User: The target is a Fic family protein from Corynebacterium hindlerae.

Target sequence: MEENGFASRDWGLLGSALKRPWMTFDGTELYPSIWLKTAALLDSIESSHPLIDGNKRLGALLGIMMLQLHGIDDHMSDDDYWFELVCAIATNHPDIESIASNLETRFSELG

Starting binder: MSILEKIREKLEKLLKGDPDSEEDQLIFLVFLIIHHDEVPEEEVAELFDEVMEKYSDNPELVEILDRLQKAYLKARRKAKKIS

Modelled complex:
Amino acid sequence: MEENGFASRDWGLLGSALKRPWMTFDGTELYPSIWLKTAALLDSIESSHPLIDGNKRLGALLGIMMLQLHGIDDHMSDDDYWFELVCAIATNHPDIESIASNLETRFSELG
Amino acid sequence: MSILEKIREKLEKLLKGDPDSEEDQLIFLVFLIIHHDEVPEEEVAELFDEVMEKYSDNPELVEILDRLQKAYLKARRKAKKIS
């Protein structure tokens, strides 16, 4: 149960969190930018808590993978950036636009 | 069915469905990362080599496979550091 911390509490919640970035309303994407998509993903993981343990670590890894799929390498980032971001999301529950702005500022201005 | 066999099945399903779907790509990557301690990195690399050879006449699929593998390896290295 505690090996690497990724034991599932509810696979349905994980599946829902992974679908959120590409949700549409009336044929239009709710999260049209990579920053909004990544923000929606992180928000869903930290809010729905789909694993028994390791949700913050999963969120950090999901952020990395999401950006890597878009060709955005985080080699300019502090090793702690992702983990601290997901902890702040879990603690302060900022709106998705604020999360997206944080991501964009970090990765667009530095790169 | 072994974890490695499940990985192959999910990868083939992605490639035969909509391989450009970012949603499906991420879902696949999450399966890999959740199970990263259960399958050695070299066995996943061998699986990717086999699948890339199978689809070697389709450069678009080879590019998607390469992108998926790179994303997994980067996240896996991070998972090892933070565990």

All structures and binding effects here are computed, not measured.

For the first trial, rate A71->S/K74->V as a modification to binding.

Advisor: Harmful, the predictions suggest. In binder helix 4, A71 rests against target Q68, while K74 lies along target I64 and forms a salt bridge with D73. Serine and valine only graze the target, and the bridge disappears. Either replacement could be responsible.

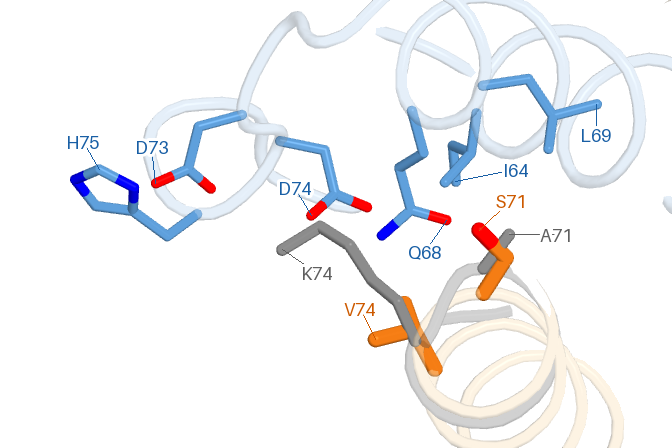
A71->S/K74->V near target I64, Q68 and D73, with old side chains gray, new ones orange and target residues blue. In every panel, a dashed line is a polar contact in that particular model; the text goes by what most predictions agree on, which may be fewer bonds.

User: Is the A79->L variant a weaker or stronger partner?

Advisor: Apparently neither, as modelled. This helix 4 alanine touches target L61, and leucine also reaches F6 and R57. There seems to be room for bulk but little reward, so the starting design remains the baseline.

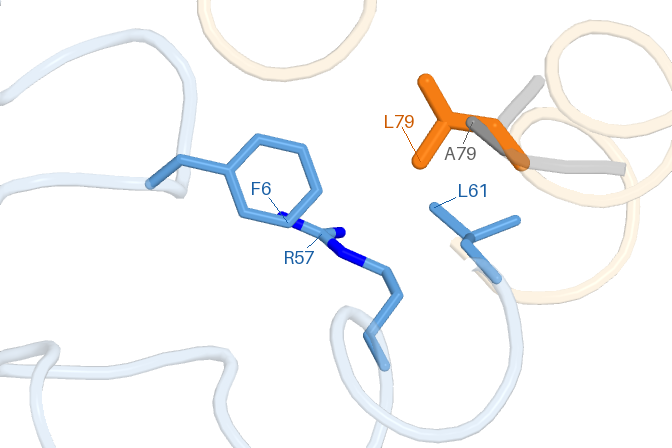
A79->L beside target F6, R57 and L61.

User: Determine whether binding rises after I27->Y/K70->P.

Advisor: No, predicted binding stays flat. In binder helix 2, tyrosine meets target L18 as isoleucine does. In helix 4, proline only brushes target Q68, like the lysine. Proline often strains helices, but this pair shows no net cost.

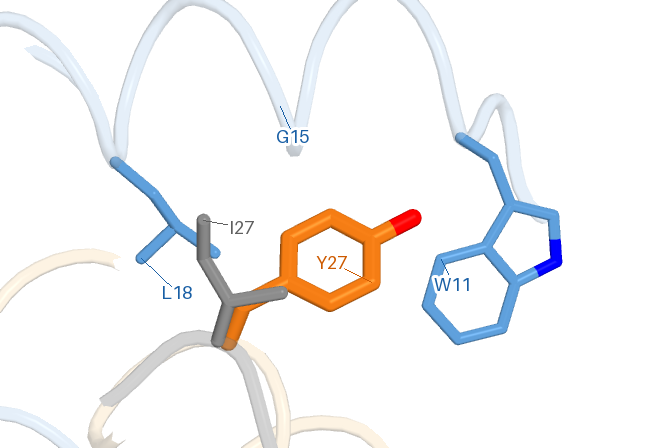
I27->Y near target W11, G15 and L18.

User: How does K74->Q/K78->F rate?

Advisor: Neutral, by prediction. The helix 4 lysines give up their salt bridges to target D73 and D79. Glutamine makes only glancing contact, but phenylalanine keeps target L61 and I64 and adds A60 and W82. Nonpolar burial may offset the lost charge pairs.

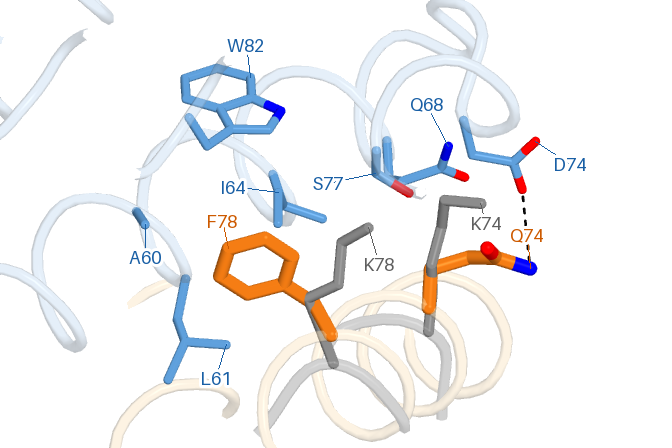
K74->Q/K78->F with target A60, L61, I64 and W82.

User: Does E22->Q/K70->D make a weaker or stronger partner?

Advisor: Weaker, the modelling suggests. Glutamine in helix 2 keeps the glutamate's contacts with target W22 and H70 and adds a hydrogen bond to the L69 backbone. Aspartate in helix 4 gains one to target Q68, while binder K74 leaves target I64. Extra hydrogen bonds evidently guarantee nothing, and neither replacement can be singled out.

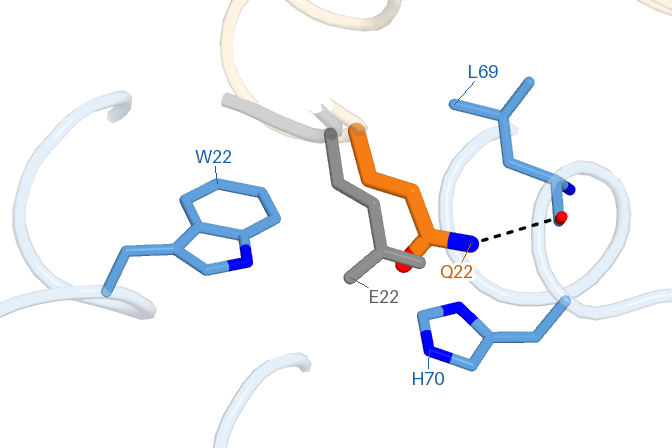
E22->Q beside target W22, L69 and H70.

User: Does binding rise after H36->G?

Advisor: No, it is predicted to fall. The histidine in helix 2 leans on target F6, whereas glycine has no lasting contact. Binder D37 gains a salt bridge to target R57, but binder K74 loses target I64. Removing the ring and loosening the helix are both plausible costs.

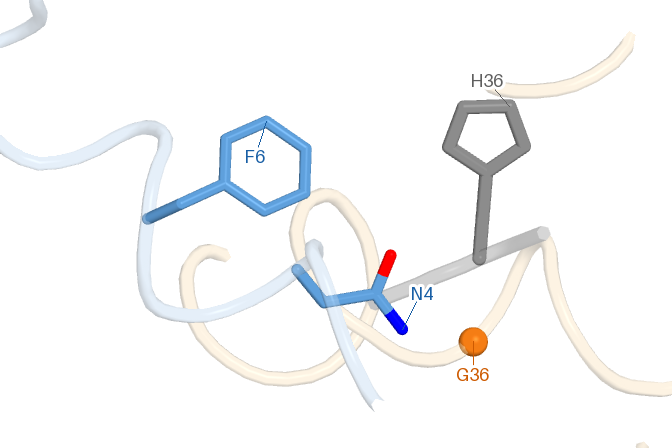
H36->G near target N4 and F6.

User: Rate L29->F/I34->L.

Advisor: Most likely harmful to computed binding. In helix 2, phenylalanine retains the leucine's contacts with target M65 and L69, while position 34 keeps target W11 but trades F6 for L51. Binder I27 also loses target L18. The altered shapes may shift how the helix sits.

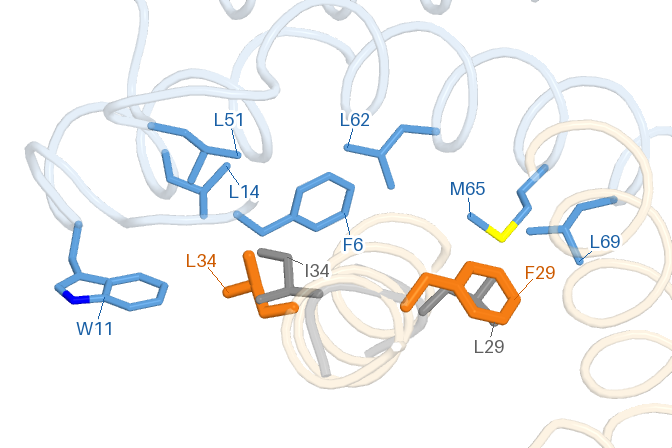
L29->F/I34->L among target F6, W11, L51, M65 and L69.

User: Is the binder weaker or stronger with D37->P/L61->V?

Advisor: Weaker, as modelled. Proline in helix 2 loses the aspartate's contact with target N4. Binder position 61, in helix 4, has no sustained target contact either way. Both new residues suit helices less well, so the cost could lie partly in the fold.

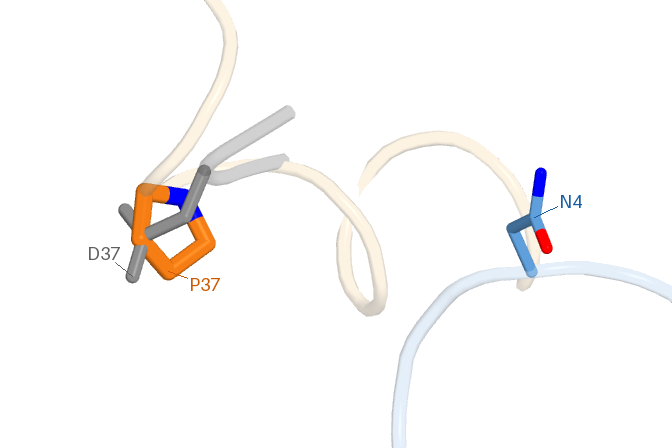
D37->P near target N4.

User: Determine whether binding rises after L29->M.

Advisor: No, predicted binding falls sharply. Leucine spans target M65 and L69, but methionine holds only M65, and binder E22 no longer nestles against target H70. Being hydrophobic seems insufficient at this helix 2 position.

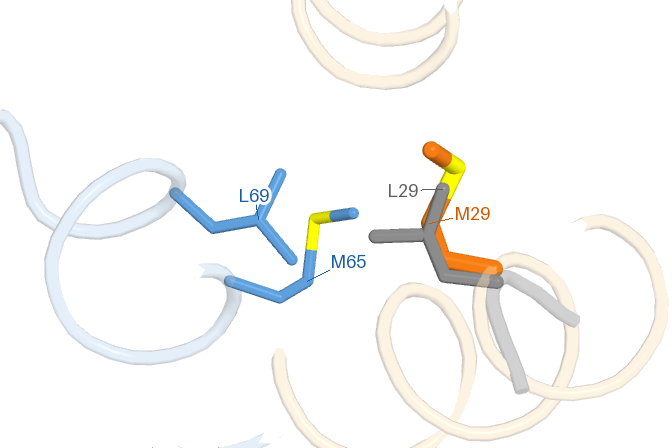
L29->M beside target M65 and L69.

User: What is your rating of L26->K/I33->F?

Advisor: Very harmful, according to the predictions. In helix 2, L26 sits among target L18, W22 and L62, and I33 touches target M65. The variant cannot be placed reliably, so its contacts are unknown. Burying a charge in that oily patch is a plausible cause, though the phenylalanine could also contribute.

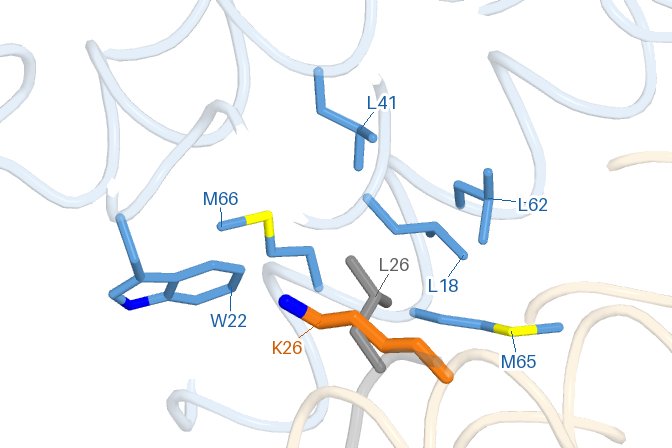
L26->K with target L18, W22 and L62.

User: Is the L26->M variant a weaker or stronger partner?

Advisor: Stronger, the predictions indicate, and it becomes the baseline. Methionine gives up target L18, keeps W22 and L62, and reaches M65, M66 and L69. Binder I33 also gains target L61. A flexible, uncharged chain probably fills this hydrophobic pocket more fully.

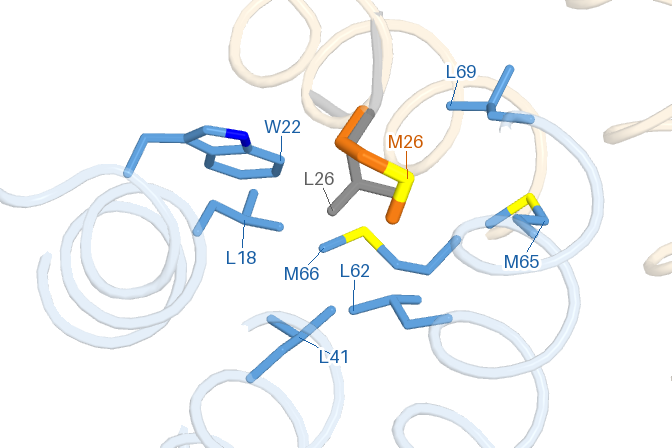
L26->M among target W22, L62, M65, M66 and L69.

User: Does F31->W raise binding over that baseline?

Advisor: No, computed binding falls. Neither ring at this helix 2 position steadily touches the target, yet binder I33 and K78 both lose target L61. The larger ring may disturb the binder's own packing.

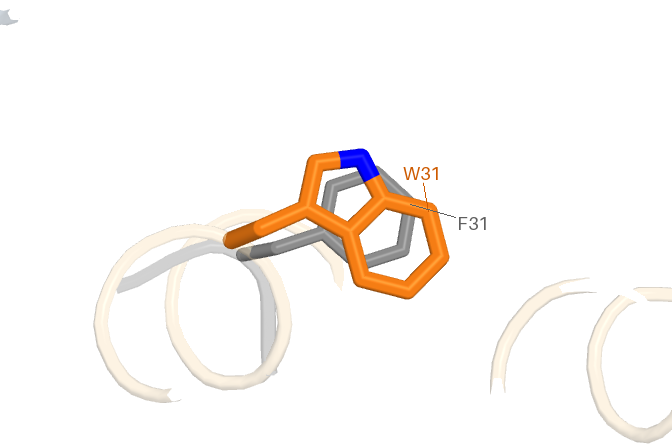
F31->W, with no target residue close enough to draw.

User: Rate L29->I.

Advisor: Very harmful, by prediction. Like methionine here, isoleucine keeps target M65 but loses L69. Binder I33 and A71 also slip off target M65. Leucine's particular reach and branching seem to matter, since even its isomer cannot stand in.

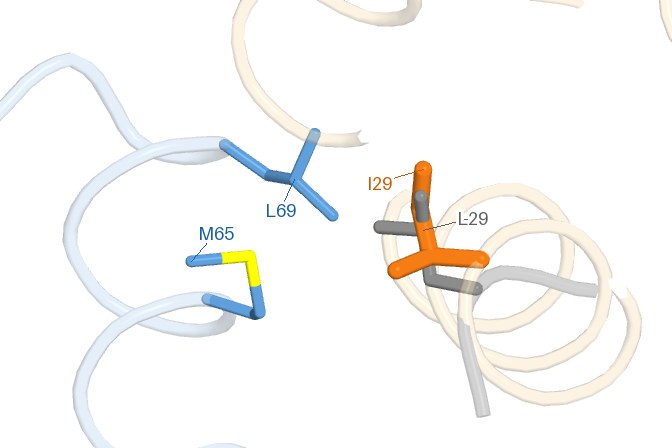
L29->I beside target M65 and L69.

User: Does V30->T/R67->L give a weaker or stronger partner?

Advisor: Stronger, as modelled, and both replacements join the baseline. In helix 2, threonine, similar in shape to valine, keeps target L18 and L62 and adds L14. In helix 4, arginine only skims target L69, whereas leucine settles against it. Better nonpolar cover there is a plausible benefit, but the credit cannot be divided.

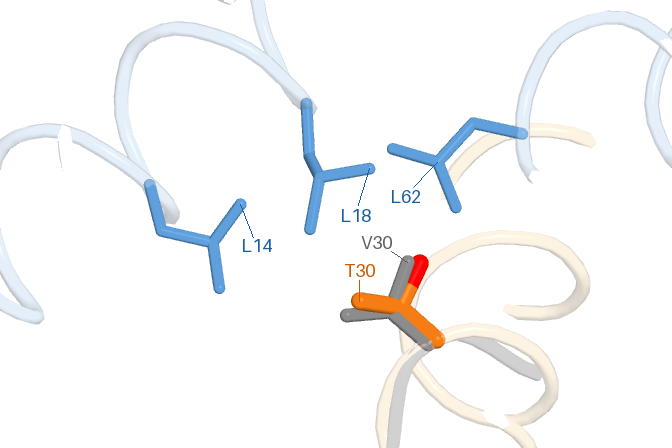
V30->T among target L14, L18 and L62.

User: Determine whether binding rises after A79->V.

Advisor: No, it stays flat in the predictions. Valine touches target L61 just as alanine does. Contacts gained elsewhere, such as binder H36 with target F6, bring no evident advantage. As with leucine, extra size here seems merely tolerated.

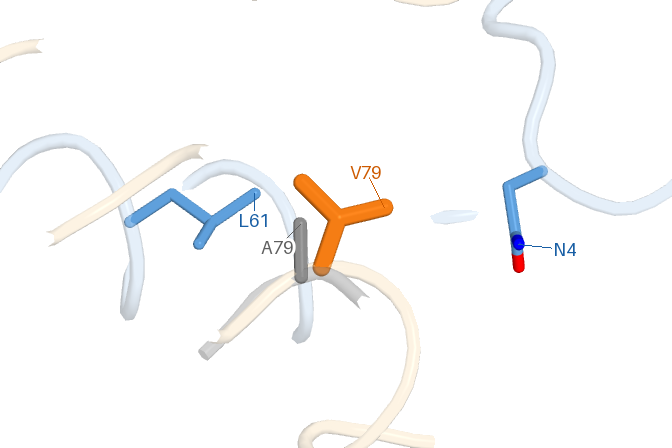
A79->V near target N4 and L61.

User: How would you rate I34->L/A79->V?

Advisor: Most likely neutral for computed binding. Leucine keeps target F6 and W11 and adds L51, while valine again meets target L61. This hints that phenylalanine drove the loss with L29->F/I34->L, although the baseline differs.

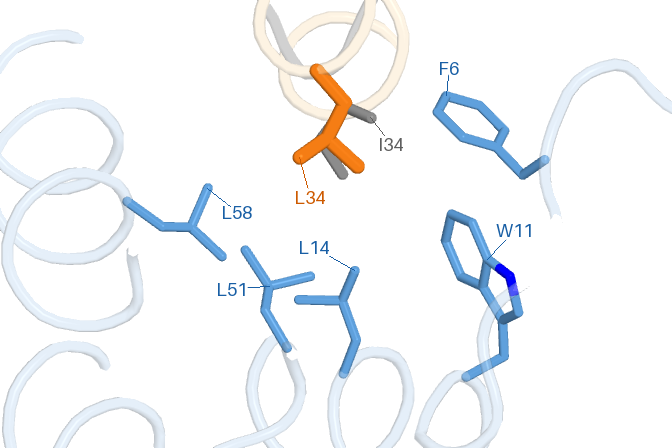
I34->L among target F6, W11 and L51.

User: Which design is best overall, and what does this target want?

Advisor: The best carries L26->M/V30->T/R67->L. It is predicted to bind far better than the start, with a confidently modelled interface.

Final binder: MSILEKIREKLEKLLKGDPDSEEDQMIFLTFLIIHHDEVPEEEVAELFDEVMEKYSDNPELVEILDLLQKAYLKARRKAKKIS

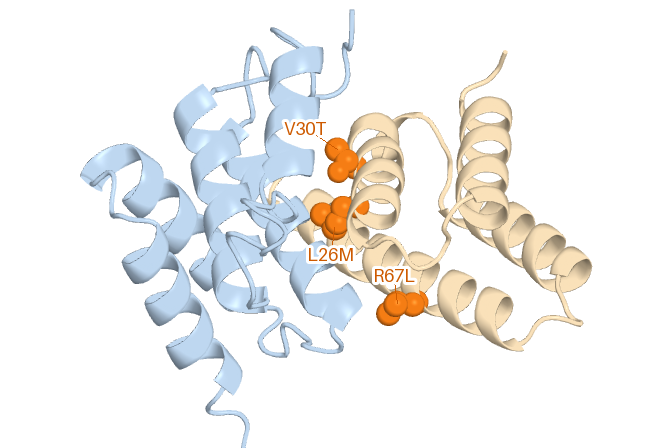
The final complex, with the target pale blue, the binder pale orange and side chains that differ from the start as orange spheres.

The predictions favor closely fitted, largely nonpolar side chains on binder helices 2 and 4. They prefer methionine at 26, in the pocket of target W22, L62, M65, M66 and L69, and leucine at 29, spanning target M65 and L69. Threonine at 30, against target L14, L18 and L62, is favored together with leucine at 67, against target L69. Binder I33 covers target L61 and M65, isoleucine or leucine at 34 meets target F6 and W11, and 79 accepts alanine, valine or leucine.

Around this core, binder E22 hydrogen-bonds to target W22 and H70, E23 pairs with target K19, and K74 and K78 pair with target aspartates, though glutamine and phenylalanine together can replace those lysines.

The predictions disfavor methionine or isoleucine at 29, tryptophan at 31 and glycine at 36. Lysine at 26, phenylalanine at 29, valine at 74 and proline at 37 are also suspect, though each appears only alongside another replacement.